The target is murein transglycosylase from Alphaproteobacteria.

Target sequence: MMWAISKLLWPAMLLAALLPQPASAKSRSAQDERVIAACIHHASLGRPWLEKTLWGLRDQEGGWIGAEVENTNGSHDLGPMQVNSWWITRLAAQVGKPAAQVRHWLKFDACFNAEAARWVFLSALRATGDYWKAVGVYHSPTAWRQRRYTASVVDHLRSRFGANIFVSPQKIDVQE

Starting nanobody (both chains are numbered sequentially, with no antibody scheme): EVQLVESGGGLVQAGGSLRLSCVASGIISLLNKIAWYRQPPGNERDWVATIQFRDTDYADSVKGRFTVSRDNAKNTLYLQMNSLEPEDTATYYCWDKNLDIWGQGTLVTVSS

Here is the predicted structure of the unmutated complex.
Amino acid sequence: MMWAISKLLWPAMLLAALLPQPASAKSRSAQDERVIAACIHHASLGRPWLEKTLWGLRDQEGGWIGAEVENTNGSHDLGPMQVNSWWITRLAAQVGKPAAQVRHWLKFDACFNAEAARWVFLSALRATGDYWKAVGVYHSPTAWRQRRYTASVVDHLRSRFGANIFVSPQKIDVQE
Amino acid sequence: EVQLVESGGGLVQAGGSLRLSCVASGIISLLNKIAWYRQPPGNERDWVATIQFRDTDYADSVKGRFTVSRDNAKNTLYLQMNSLEPEDTATYYCWDKNLDIWGQGTLVTVSS
Repeated sequence: MMWAISKLLWPAMLLAALLPQPASAKSRSAQDERVIAACIHHASLGRPWLEKTLWGLRDQEGGWIGAEVENTNGSHDLGPMQVNSWWITRLAAQVGKPAAQVRHWLKFDACFNAEAARWVFLSALRATGDYWKAVGVYHSPTAWRQRRYTASVVDHLRSRFGANIFVSPQKIDVQE
Repeated sequence: EVQLVESGGGLVQAGGSLRLSCVASGIISLLNKIAWYRQPPGNERDWVATIQFRDTDYADSVKGRFTVSRDNAKNTLYLQMNSLEPEDTATYYCWDKNLDIWGQGTLVTVSS
């Protein structure tokens, strides 16, 4: 758990509140959306609760293949799941590759991006032991941003999967 | 639980080709490091090739002759072996380092 705790300590993530609106960088072609969906499915490792979670995060983050969205602290949110560049060093160590290669994959490879997003979320889940806390931590270390983000993800999950999705989300087995 | 099963081994003449398959019973993360090893008769297991996401790496003895690839839709890894030599004779195993699981192996015999 100490490894997961240390990876959750990133700078004040003011991403959503202060992000510029890059008019020329955003793309949501139908083909790209099919690729992203297939990659989210694969990243779920056959676990329906995890696939639904990744969709909730994707719907809130709204990223795209090639995305690089600058944050006020100089970091960037990358690709369809908007994985923050702060994670690049940790991901590079995990896969044994140079940071520049990992950064490129996060931007342009939807499946690497989805796998990384799952890895970040599961790291938060192990560190917090709480599903909704982990959802909030995916976005920010700051409590008020976490609450705002989590509320939005709840709305996305209801919209995509219906209100019955919340019958059992708190019973997710974190031992896996 | 995930299991790995190798297939495609057999007897082949020197200079020939074989393609081995390693089928997983469940979806394995692309970030997992999965490797081919081989064990010649009476010897230790030797590393052959590794795949992790799109990254591949090979032992010097097989570089240029062997190619590893992955079909995520089929949960299958392949080892394409070309220009086979008698010293390639071994039982070939796939191993997922992250899950620490091995397949049962498939025998390759290369005759001169």

Nothing here is measured experimentally, and every structure and binding effect is a computational prediction.

## Mutant 1: I27→F and S29→M

With I27→F and S29→M in CDR1, the binder's predicted engagement with the target likely fades sharply. In the reference, the best design so far and here the starting one, I27 rests against target H42 and L45, while S29 hydrogen-bonds to target E115 and R118. The mutant has no reliable bound position. Methionine lacks the hydroxyl suited to those charged partners, and phenylalanine adds bulk, so either swap could be responsible.

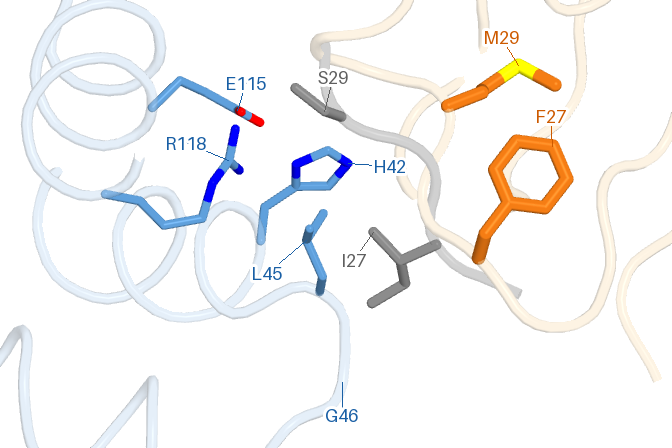
I27→F and S29→M laid onto the reference pose near target H42, L45, E115 and R118, with old side chains gray, new ones orange and target residues blue. Each close-up shows one of several predicted models, with close polar atoms joined by dashes; the discussion ignores those that don't recur across predictions.

## Mutant 2: L30→I

What L30→I in CDR1 does, according to the prediction, is leave binding about as it was. L30 touches target H42 and E115, and its backbone hydrogen-bonds to E115. I30 touches target C111 and E115, without the H42 contact or the hydrogen bond. The two side chains are equally large and similarly nonpolar, which may explain the even trade. The starting design remains the reference.

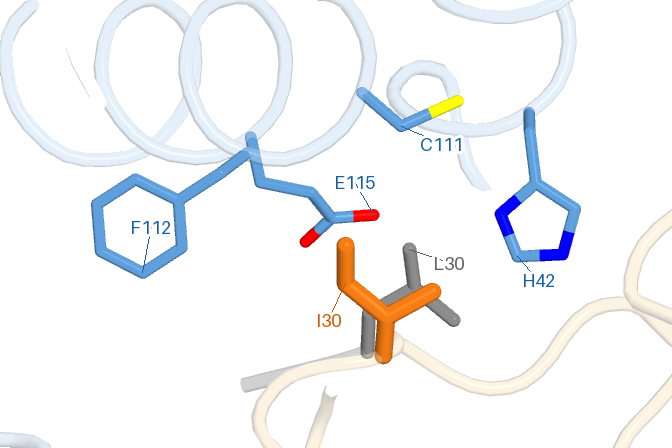
L30→I with target H42, C111, F112 and E115.

## Mutant 3: L30→V and R54→N

Combining L30→V in CDR1 with R54→N in CDR2 is predicted to leave the binder far less able to bind the target. The mutant cannot be placed with confidence. Valine shortens the side chain that meets target H42 and E115, and neutral asparagine cannot reproduce the salt bridge from R54 to target D109. Losing that charge pair is a plausible cause, although the two swaps are not separated here.

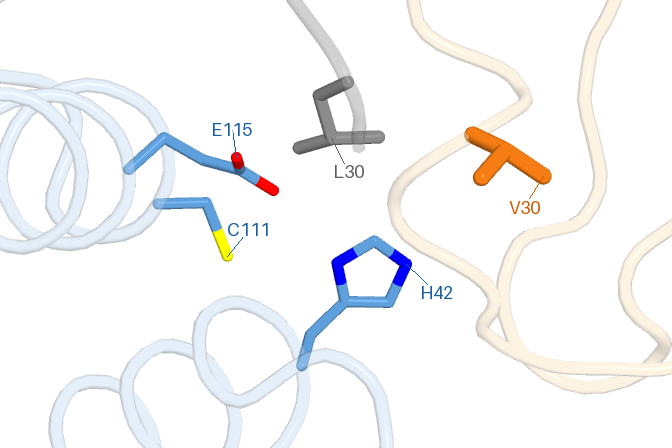
L30→V laid onto the reference pose beside target H42, C111 and E115.

## Mutant 4: F53→Y

Per the model, F53→Y in CDR2 probably lowers affinity for the target by a wide margin. The F53 ring lies against target W105, D109 and F112, whereas the tyrosine mutant yields no dependable arrangement. The only addition is a hydroxyl at the tip of the ring. This suggests that the largely aromatic patch lacks either the room or a suitable partner for a polar group there.

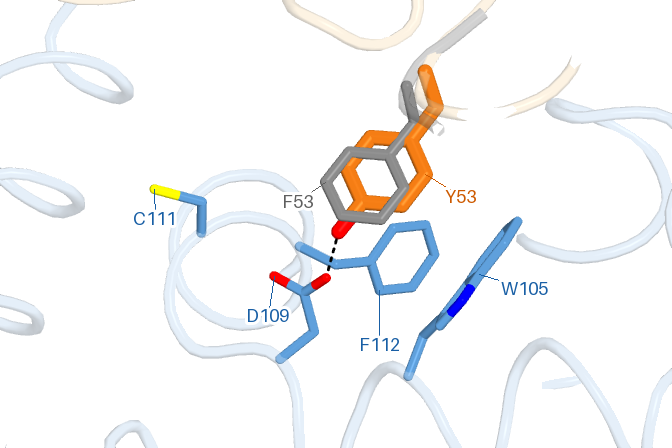
F53→Y with target W105, D109, C111 and F112.

## Mutant 5: D55→G

For D55→G in CDR2, predicted affinity for the target worsens greatly. D55 lies against K97, in a target loop, and forms a salt bridge with it. With glycine, the binder's placement becomes uncertain. The swap removes the entire side chain and also frees the backbone, so the cost may reflect a looser CDR2 rather than the missing charge alone.

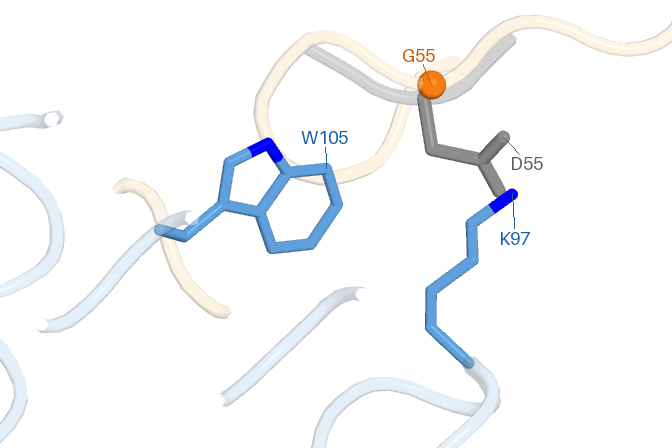
D55→G with target K97 and W105.

## Mutant 6: I28→Y

In the model, I28→Y in CDR1 pushes binding steeply downward. I28 only grazes target H42 and L45, yet the mutant finds no convincing position on the target. Such light contacts do not explain so large a loss. One possibility is that isoleucine helps shape CDR1 in a way the bulkier tyrosine cannot.

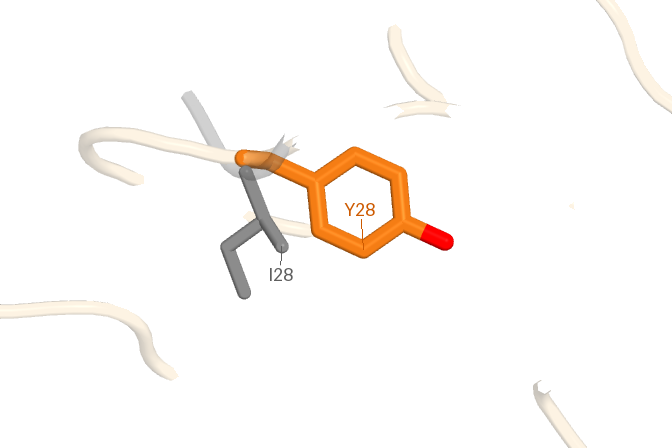
L-shaped side-chain detail aside, this close-up shows I28→Y, with no target residue near enough to be drawn.

## Mutant 7: L31→F

With L31→F in CDR1, the binder's modelled engagement with the target likely intensifies. L31 touches target V95, F112 and E115. F31 keeps these partners and also reaches target L91, A116 and W119. All lie in helices, and together they form a mostly hydrophobic pocket. The larger, flat ring appears to fill space that leucine leaves open, burying more nonpolar surface. This mutant becomes the reference.

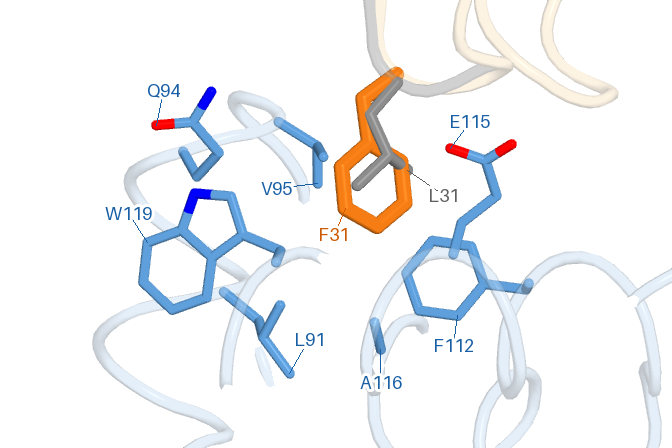
L31→F among target L91, V95, F112, E115, A116 and W119.

## Mutant 8: F53→T and R54→M

The predicted effect of F53→T and R54→M, both in CDR2, is to reduce binding substantially. T53 retains the contacts of F53 with target W105 and F112, and exchanges target D109 for V95. M54 lies along target W105, D109 and F112 but cannot make the arginine's salt bridge to D109. The added packing does not appear to compensate. The lost charge pair and the polar threonine on a hydrophobic patch may both contribute.

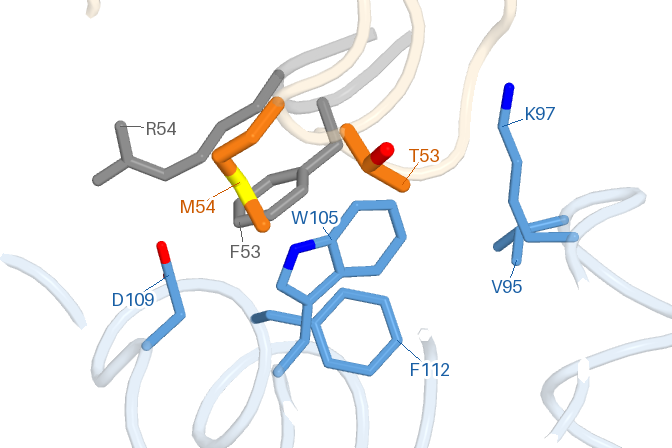
F53→T and R54→M with target V95, K97, W105, D109 and F112.

## Mutant 9: L30→P and F53→I

The mutant carrying L30→P in CDR1 and F53→I in CDR2 is expected to be much less able to bind the target. In the current reference, L30 touches target H42, C111 and E115, with a backbone hydrogen bond to E115, and F53 meets target W105, D109 and F112. No trustworthy complex emerges for the mutant. Proline has no backbone NH to donate and restricts loop shape, making it a reasonable suspect, but this pairing cannot show what I53 does by itself.

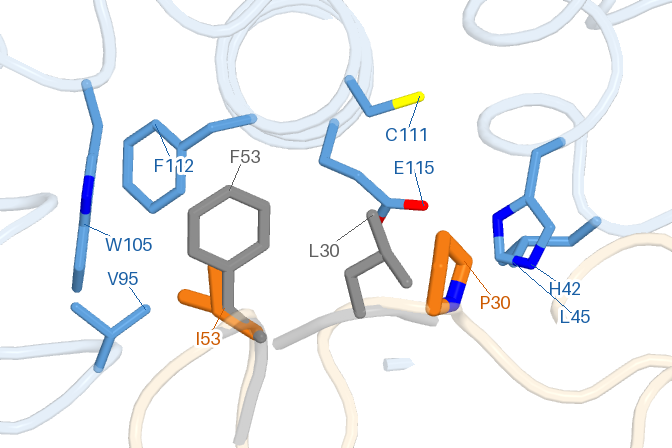
L30→P and F53→I laid onto the reference pose near target H42, V95, W105, F112 and E115.

## Mutant 10: R54→Q

According to the model, R54→Q in CDR2 probably causes a large drop in affinity for the target. Q54 still reaches target D109, but a neutral hydrogen bond replaces the arginine's salt bridge. Because this swap is made alone, it gives the clearest indication that D109 favors a positively charged partner. That reading also fits the predicted losses in the mutants carrying N54 and M54.

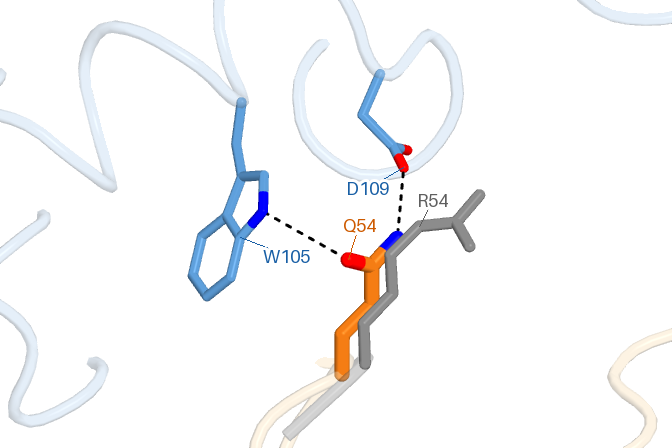
R54→Q with target W105 and D109.

## Mutant 11: I27→M

With I27→M in CDR1, computed affinity for the target worsens. M27 keeps the isoleucine's contacts with target H42 and L45 and extends to target H41, so lost contacts do not account for the result. A compact, branched side chain may suit this spot better than a long, flexible one, which would also be consistent with the mutant carrying the bulky F27.

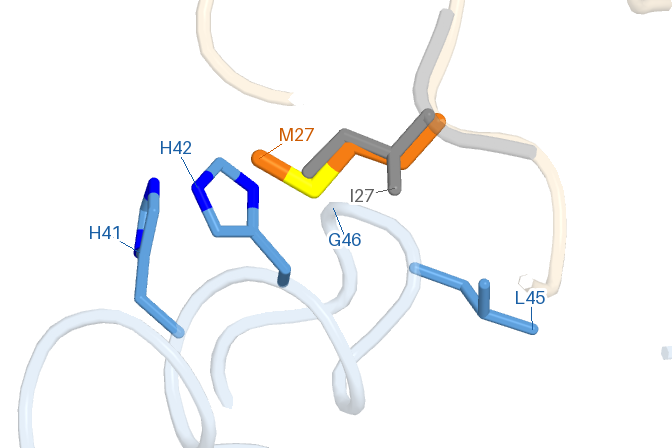
I27→M with target H41, H42, L45 and G46.

## Mutant 12: L30→V and D55→R

Together, L30→V in CDR1 and D55→R in CDR2 push predicted binding far downward. In the reference, D55 touches target W105 as well as forming its salt bridge with K97, while L30 meets target H42, C111 and E115. The mutant's bound position is unresolved. Arginine would put a positive charge beside K97, where repulsion is likely. However, V30 also appears in mutant 3, which fares similarly, so it may share the blame.

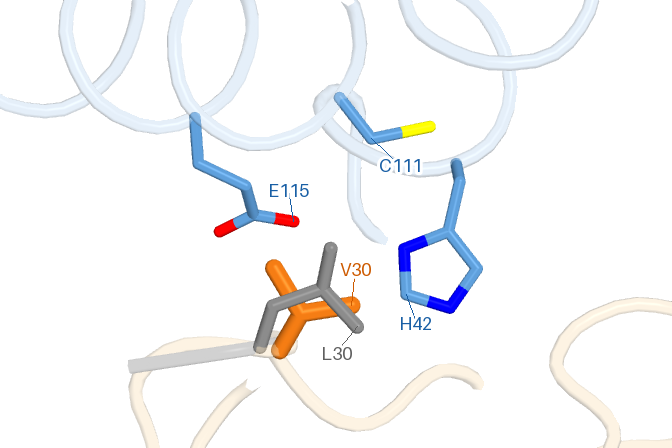
L30→V laid onto the reference pose next to target H42, C111 and E115.

## Mutant 13: L30→M and D55→S

With L30→M in CDR1 and D55→S in CDR2, predicted engagement with the target likely strengthens. M30 keeps the packing and backbone hydrogen bond to target E115 but gives up target H42 and C111. S55 hydrogen-bonds to target K97 in place of the salt bridge and no longer presses on target W105. Elsewhere, binder Q52 gains a hydrogen bond to the backbone of target Q94.

The salt bridge to K97 therefore seems dispensable, and the loss with G55 may owe more to backbone flexibility or to having no side chain at all. A small shift of CDR2 could explain the new Q52 bond, but neither swap can be credited alone. Both enter the reference.

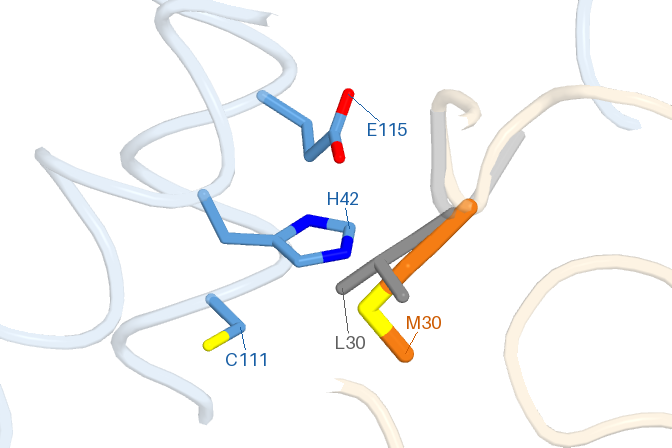
L30→M with target H42, C111 and E115.

## Mutant 14: F53→I and N98→D

What F53→I in CDR2 and N98→D in CDR3 do, in the model, is boost binding. I53 stays against target W105 and F112 and trades target D109 for V95, giving a nonpolar side chain a more uniformly hydrophobic setting. Binder M30 now also touches target C111 and F112, and the hydrogen bond from binder Q52 moves from the backbone of target Q94 to that of V95.

Position 98 makes no lasting target contact with either residue. A closer fit around I53 is thus the simpler explanation, though an indirect effect of D98 cannot be excluded. The result also points to proline as the likelier problem in mutant 9. Both swaps are carried into the reference.

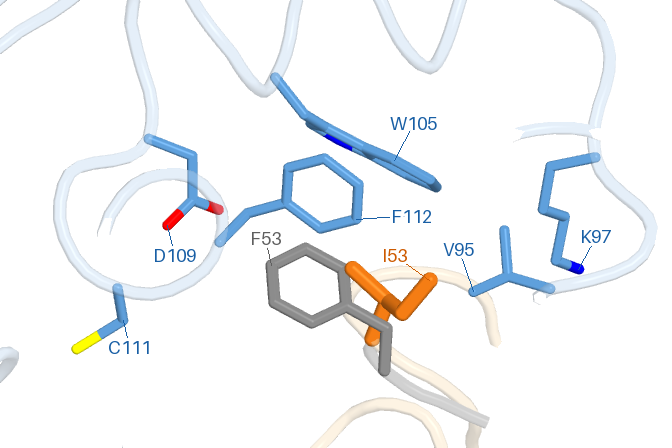
F53→I with target V95, W105, D109 and F112.

## Mutant 15: I53→V and S55→N

The mutant with I53→V and S55→N, both in CDR2, is predicted to be less able to bind the target. V53 has the same target partners as I53, namely V95, W105 and F112. N55 rests on target K97 and W105, which S55 only brushes in the current reference. The contacts alone do not explain the decline. Valine may fill the patch less completely, or asparagine may crowd its edge. The reference is unchanged.

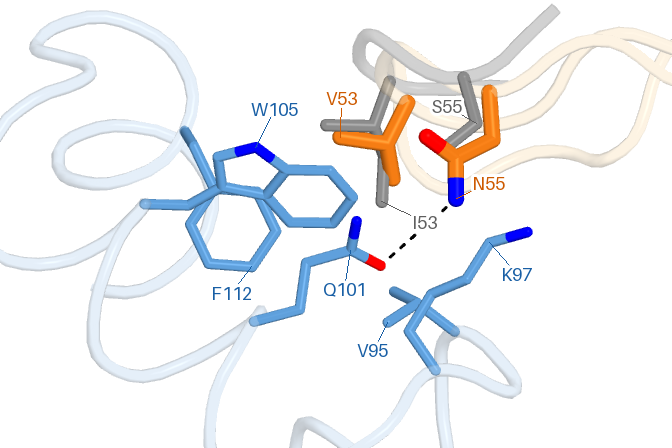
I53→V and S55→N with target V95, K97, W105 and F112.

## Final design

The best design is mutant 14, which differs from the start by L30→M, L31→F, F53→I, D55→S and N98→D. It is predicted to bind far better than the starting nanobody, with moderate confidence in the modelled interface.

Final sequence: EVQLVESGGGLVQAGGSLRLSCVASGIISMFNKIAWYRQPPGNERDWVATIQIRSTDYADSVKGRFTVSRDNAKNTLYLQMNSLEPEDTATYYCWDKDLDIWGQGTLVTVSS

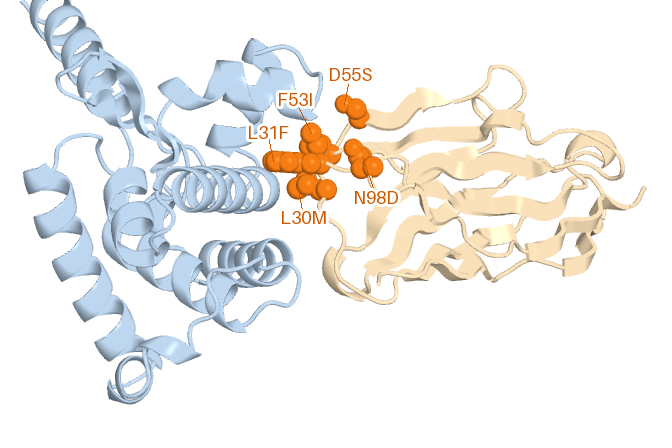
The whole final complex, with the target pale blue, the binder pale orange and the side chains that differ from the start shown as orange spheres.

## What the target favors

The predictions favor an interface carried by CDR1 and CDR2, with framework N72 also touching target H42. Binder position 31 prefers phenylalanine to leucine in the pocket lined by target L91, V95, F112, A116 and W119. Position 53 suits a sizeable nonpolar side chain, isoleucine in the best design, against target V95, W105 and F112. Position 54 favors arginine, which pairs with target D109 and rests on W105.

Around these anchors, the models favor isoleucine at binder positions 27 and 28 near target H42 and L45, and methionine or a similarly sized nonpolar residue at 30. The best design also keeps hydrogen bonds from binder S29 and the M30 backbone to target E115, from the I28 backbone to target H42, and from Q52 to the target V95 backbone. A small, polar serine is sufficient at 55.

Single swaps argue against methionine at binder position 27, tyrosine at 28 or 53, neutral glutamine at 54 and glycine at 55. Paired swaps cast less certain doubt on phenylalanine at 27, methionine at 29, valine or proline at 30, threonine or valine at 53, and arginine or asparagine at 55. Overall, the predictions favor well-filled hydrophobic sites and an intact charge pair with target D109 over simply touching more of the target.